Engineer: The target is a short-chain dehydrogenase/reductase from Pentapetalae, possibly just one domain of it, and the binder is a 63-residue minibinder.

Target: MWWFERNDLSGFSASSTAEQVTEGIDGSGLTAIVTGASSGIGFETARVLALRGVHVVMAVRNIAAGNEVQGTIIKENPCAKVNAMELDLSSIASVRKFATEFNSSGLPLNILM

Starting design: QKNKLLIIIPVPDDKKDEEKIEILLEAFKEYLKKNGIDKIEYYILPADAPDKEIFKILRNFMQ

How does the binder sit?

Analyst: Every structure and outcome here is a computed prediction, with no experimental measurement behind it. The binder's first strand pairs with the target through backbone hydrogen bonds from Leu6 and Ile8 to target Asn110 and Leu112. Its first helix sets Phe28 against target Phe98, Phe102 and Leu109. Its second helix lays Phe55, Leu58 and Met62 along a largely nonpolar surface that includes target Val21, Ile41, Leu49 and Ile111.

Engineer: With that as the parent, what do Ile7His and Phe55Pro do?

Analyst: They are predicted to be tolerated, and the parent stays. His7 rests more fully on target Leu112. Pro55 keeps target Ala18 and Val21 but loses Thr22, Ile41, Glu44 and Thr45. The contacts don't explain why that costs so little.

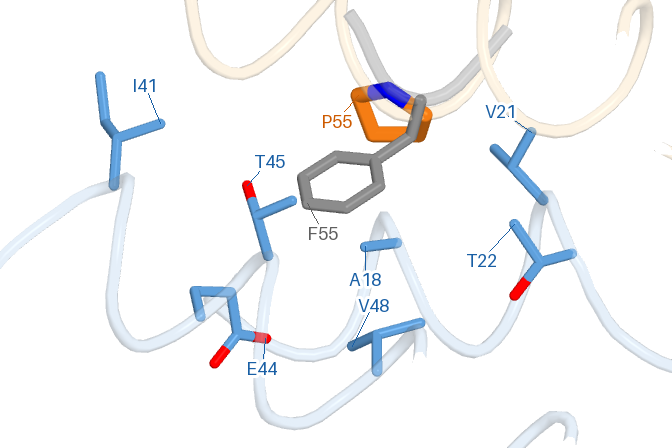
Phe55Pro near target Ala18, Val21 and Ile41, with the old side chain gray, the new one orange and target residues blue. Throughout, dashed lines are the polar contacts of just the one model drawn; the description keeps to bonds found in a majority of the models.

Engineer: Next are Ile7Val and Lys52Glu.

Analyst: This is a better predicted binder and becomes the parent. Val7, like isoleucine, only grazes target Leu112, while position 52 leaves target Thr17 to brush Ser16 and Val21. The gain may be indirect, since binder Leu24 and Leu58 now reach target Leu112 and Leu49, respectively.

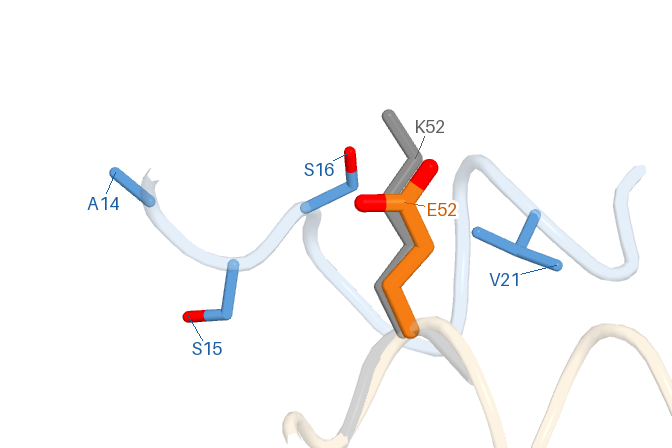
Lys52Glu near target Ser16 and Val21, with the old binder laid onto the new pose.

Engineer: What about Ile23Tyr with Ala49Leu?

Analyst: Predicted binding is essentially unchanged, so neither is kept. The larger Tyr23 covers target Ile92 and Val95, where isoleucine just skimmed Val95. Loop position 49 stays off the target, and binder Leu58 loses target Leu49.

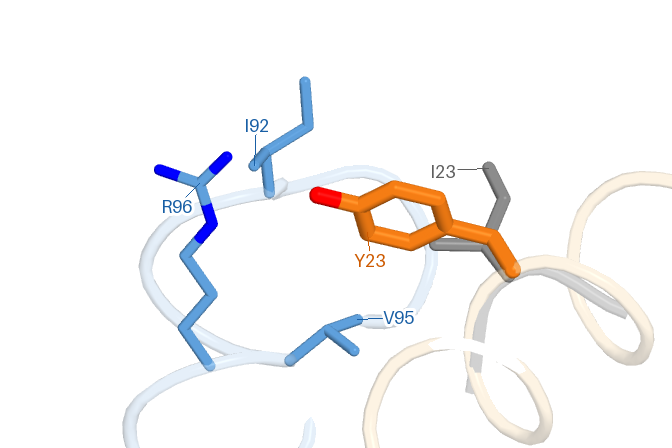
Ile23Tyr beside target Ile92, Val95 and Arg96.

Engineer: And Lys4Arg with Val7Pro?

Analyst: The predicted effect is strongly negative, and both are dropped. Arg4 gains a backbone hydrogen bond to target Asn110, and Pro7 still grazes Leu112, but binder Ile54 loses target Met113. Proline lacks a backbone NH and may distort the pairing strand, though this step doesn't isolate it.

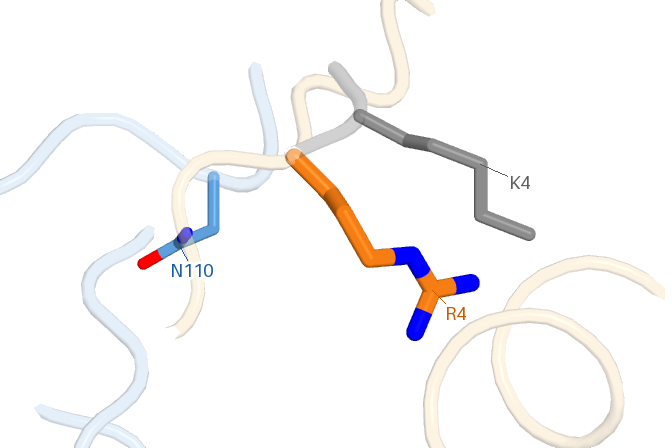
Lys4Arg next to target Asn110.

Engineer: How do Asp38Ser and Glu53Arg fare?

Analyst: They are expected to make little difference, so the parent stands. Neither position holds a lasting target contact before or after, which may explain why the added net positive charge goes unnoticed.

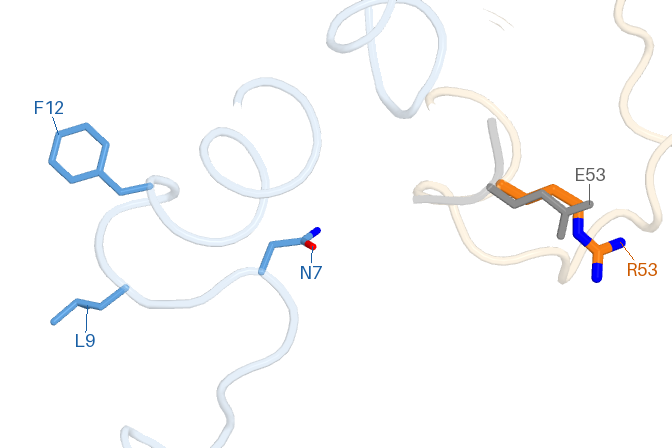
Glu53Arg with target Asn7, Leu9 and Phe12.

Engineer: The next step has Phe55Lys and Phe61Ile.

Analyst: These are predicted to be severely damaging and are discarded. No reliable pose emerges. In the parent, Phe55 covers target Ala18, Val21 and their neighbours, while Phe61 lies on Asn110 and Ile111. Burying a charge at 55 could be costly, as could losing the ring at 61.

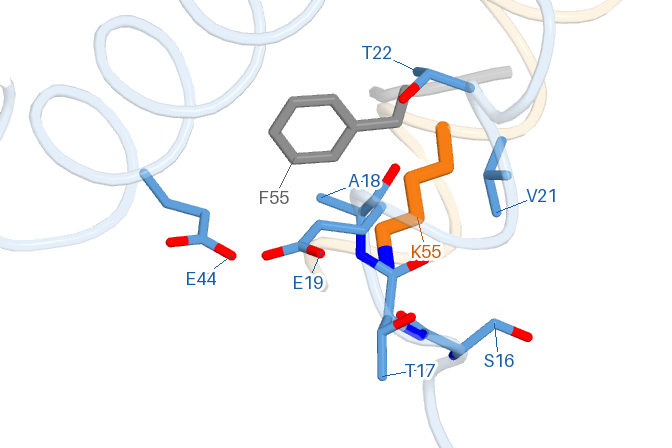
Phe55Lys near target Ala18, Val21 and Thr22, with the variant laid onto the earlier pose.

Engineer: What happens with Leu6Glu, Val7Met and Ile44Val?

Analyst: Predicted binding is far weaker, with no dependable placement, so the parent remains. Leu6 hydrogen-bonds to the backbone of target Asn110 and Leu112 and leans on Ile111, a greasy setting for a carboxylate. That makes Glu6 the likeliest cause, as Val7 had little target contact and Ile44 nothing steady.

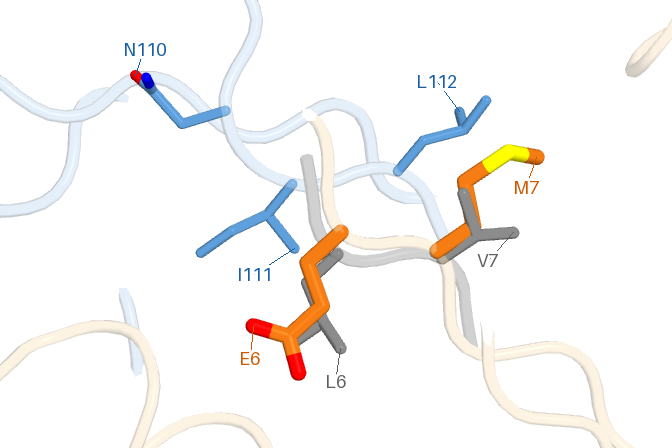
Leu6Glu and Val7Met alongside target Asn110, Ile111 and Leu112.

Engineer: And Glu41Asp with Glu52Phe?

Analyst: The predicted effect is neutral, and neither carries forward. Position 41 stays clear of the target. Phe52 trades light contact with target Ser16 and Val21 for packing on Phe12, Ser13 and Ala14, so that peripheral patch seems to offer little.

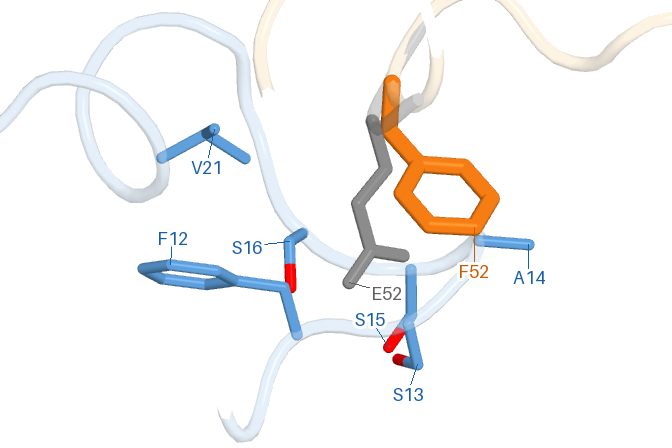
Glu52Phe near target Phe12, Ser13 and Ala14.

Engineer: Now Leu5Ser and Val11Gln.

Analyst: They are expected to hurt and are left behind. On the strand, Leu5 lay against target Leu109, Asn110 and Ile111. Ser5 keeps Asn110 and hydrogen-bonds to the Leu109 backbone, which probably cannot repay the lost nonpolar packing. Loop position 11 has no stable contact either way.

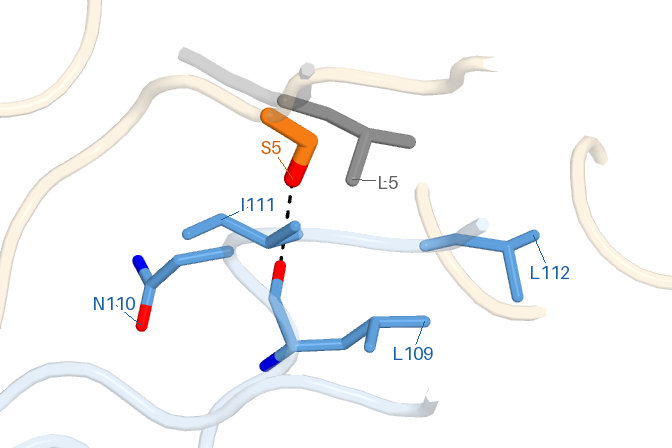
Leu5Ser beside target Leu109, Asn110 and Ile111.

Engineer: What do Asn35Gln and Asp51Met bring?

Analyst: The pair is predicted to be advantageous and makes the new parent. In the first helix, the longer Gln35 reaches target Pro108 and Leu109 and hydrogen-bonds to the Leu109 backbone, taking over from binder Tyr31. In the second, Met51 adds target Ala18 and Glu44 to aspartate's Ile41 contact. It plausibly helps by removing a negative charge near Glu44, but either mutation could be responsible.

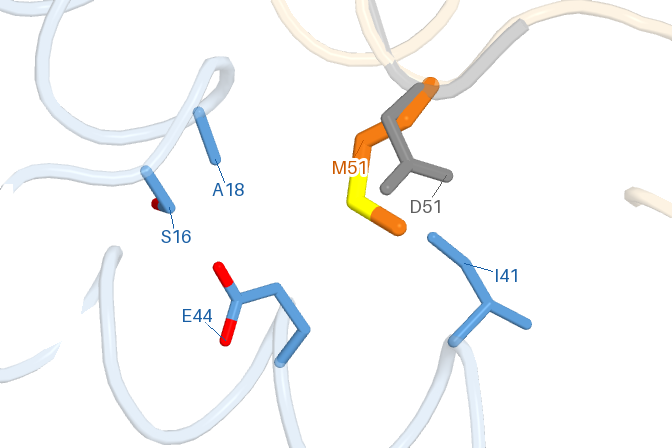
Asp51Met with target Ala18, Ile41 and Glu44.

Engineer: Then come Leu5Phe, Ile21Met and Ile54Lys.

Analyst: Predicted binding is stronger, and all three join the parent. Phe5 keeps target Leu109, Asn110 and Ile111 and extends to Leu112. Met21 is as marginal as its predecessor, and Lys54 largely gives up packing on target Ile41 and Met113. The broad ring at 5 is the most plausible source of the gain.

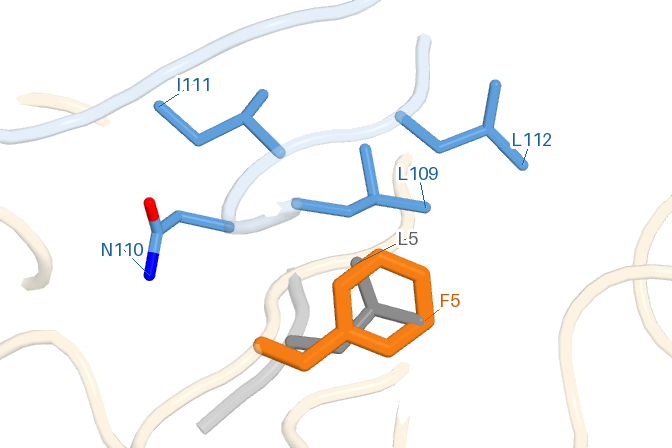
Leu5Phe against target Leu109 through Leu112.

Engineer: What about Lys20Asp with Phe55Met?

Analyst: The predicted effect is positive, so this becomes the parent. Asp20 keeps target Leu89 and lets go of Ser90, while binder Leu24 gains Leu89. Met55 holds target Ala18, Val21, Thr22 and Thr45 but not Val48 or Leu49. The contacts give no clear reason for the gain, though they suggest position 55 needs no aromatic ring.

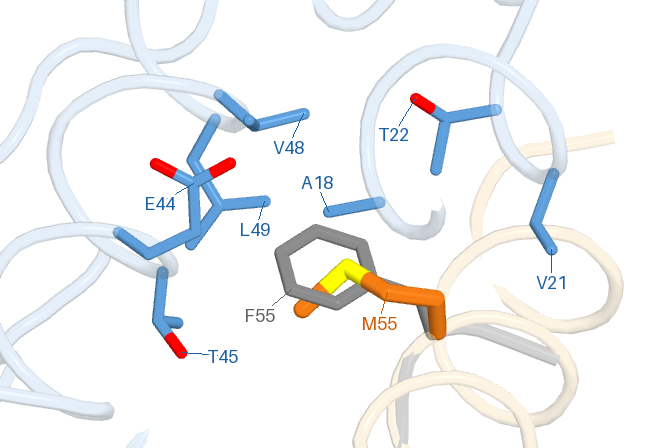
Phe55Met among target Ala18, Val21, Thr22 and Thr45.

Engineer: How about Lys2Glu, Phe5Leu and Leu58Ile?

Analyst: That is a poorer predicted binder, and the parent stays. Glu2 loses target Leu30 and the backbone hydrogen bond to Asn110. Leu5 falls short of target Leu112, and Ile58 keeps Met113 but loses Leu49 and Ile111. Any of these losses could matter.

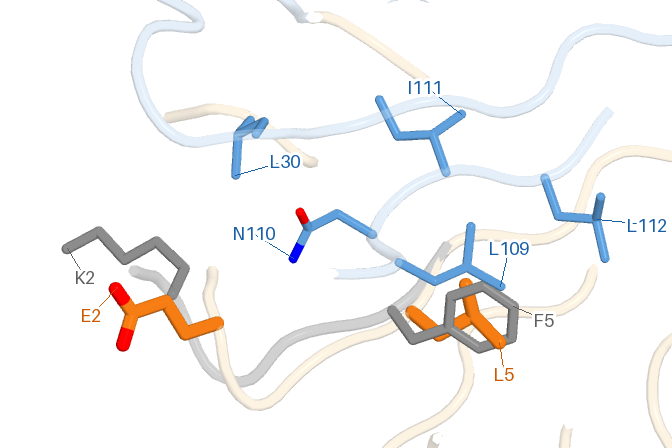
Phe5Leu and Lys2Glu near target Leu30, Asn110 and Leu112.

Engineer: And Lys4Arg with Leu58Asn?

Analyst: They are expected to hurt badly and are not kept. The binder has no trustworthy pose. Leu58 sat among target Leu49, Ile111 and Met113, where a polar amide would probably lack partners. Still, Arg4, replacing a lysine whose backbone bonded to target Asn110, has now appeared in two large predicted losses and cannot be cleared.

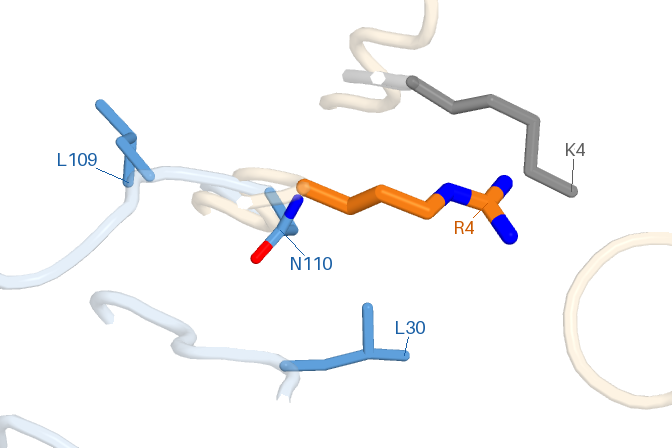
Lys4Arg near target Leu30, Leu109 and Asn110, with the variant laid onto the earlier pose.

Engineer: What comes of Phe5Leu with Lys56Ser?

Analyst: Predicted binding is weaker, so the parent holds. Position 56 only brushes target Val21 either way. Leu5 again misses target Leu112, and binder Lys4 loses its bond to Asn110, adding to the case for phenylalanine at 5.

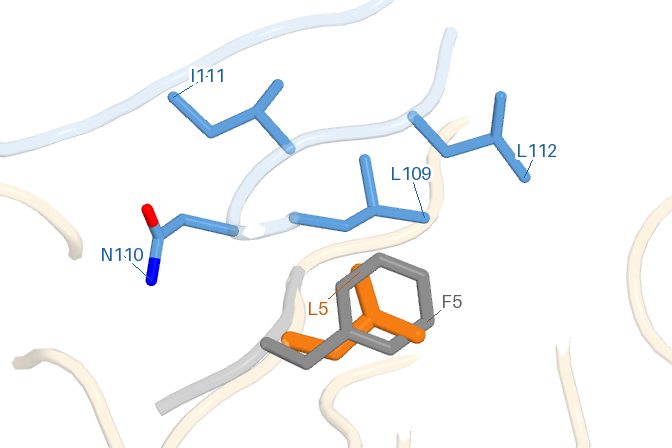
Phe5Leu beside target Leu109 through Leu112.

Engineer: Next, Lys54Leu and Leu58Ile.

Analyst: These are predicted to be damaging, and both are set aside. Leu54 restores packing on target Ile41 and Met113, but Ile58 loses Met113 and only skims Thr45, Leu49 and Ile111. Isoleucine branches closer to the backbone than leucine and may fit this pocket less well.

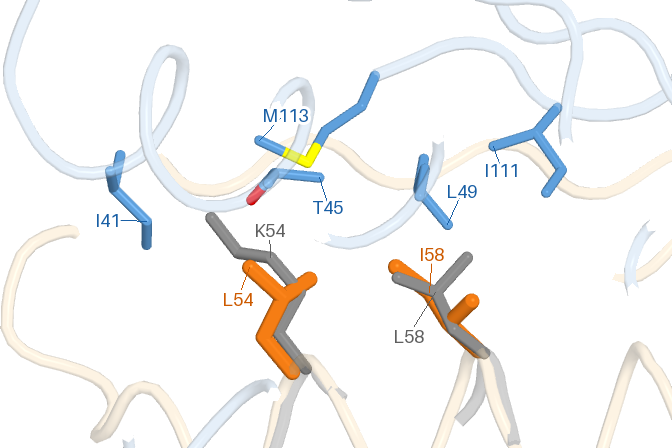
Leu58Ile and Lys54Leu with target Ile41, Leu49, Ile111 and Met113.

Engineer: What about Phe5Thr and Phe61His?

Analyst: This is a much poorer predicted binder, and the parent is retained. Thr5 is left grazing target Asn110, and His61 loses Ile111. The binder shifts, and Lys2, Lys4 and Leu6 lose their backbone bonds to target Asn110. The two phenylalanines may help hold the strand in place.

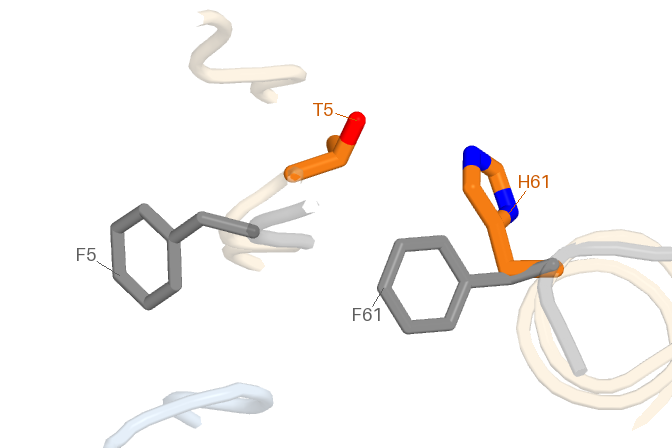
Phe5Thr and Phe61His, with the old binder laid onto the new pose and no target residue near enough to draw.

Engineer: And Leu32Ile with Gln63Thr?

Analyst: The predicted effect is sharply negative, so neither is adopted. Ile32 loses leucine's contact with target Leu109, and terminal Thr63 hardly reaches target Ile25, where glutamine rested. Binder Ile23 and Leu24 also lose target Ile92 and Val95. The first helix may sit less well, but the contacts don't fully explain so large a drop.

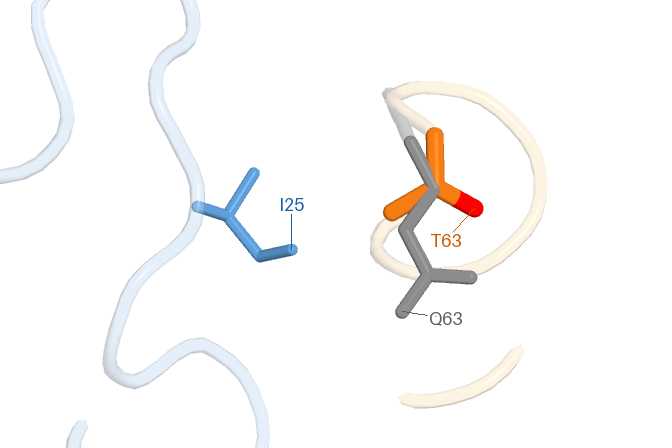
Gln63Thr beside target Ile25.

Engineer: Which design comes out best overall?

Analyst: The standing parent, which carries Leu5Phe, Ile7Val, Lys20Asp, Ile21Met, Asn35Gln, Asp51Met, Lys52Glu, Ile54Lys and Phe55Met. It is a far better predicted binder than the start, with a confidently modelled interface.

Final design: QKNKFLVIIPVPDDKKDEEDMEILLEAFKEYLKKQGIDKIEYYILPADAPMEEKMKILRNFMQ

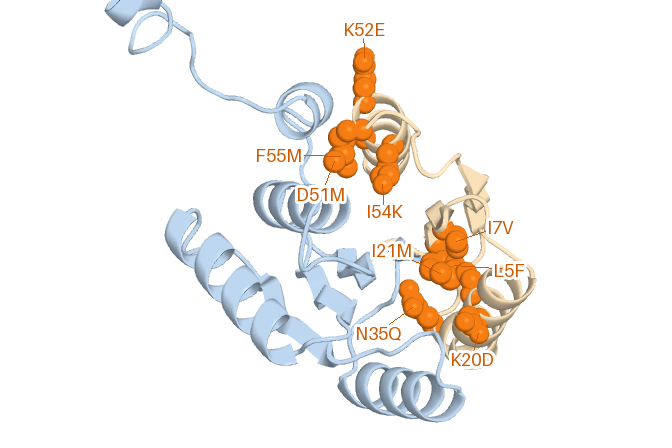
The final complex, with the target pale blue, the binder pale orange and side chains that differ from the start as orange spheres.

Engineer: So what does this target want from a binder?

Analyst: The predictions favor a strand paired with target Asn110 to Leu112, flanked by nonpolar helix faces. On the binder's strand, that means a large aromatic at 5, a hydrophobic residue at 6 and intact backbone bonds at 6 and 8. The first helix offers Leu24, Phe28, Tyr31 and Leu32 to the surface around target Val95, Phe102 and Leu109, with Gln35 long enough to reach the Leu109 backbone. The second does best with methionines at 51 and 55 near target Ala18, leucine at 58 and phenylalanine at 61 against Ile111.

Since mutations came in groups, individual credit is inferred. The predictions argue against charge at 6 or 55, smaller or polar residues at 5 or 61, asparagine at 58, isoleucine at 32 or 58, and proline at 7, with arginine at 4 also suspect. Extra contact at the rim, as from Tyr23 or Phe52, brings no evident predicted gain.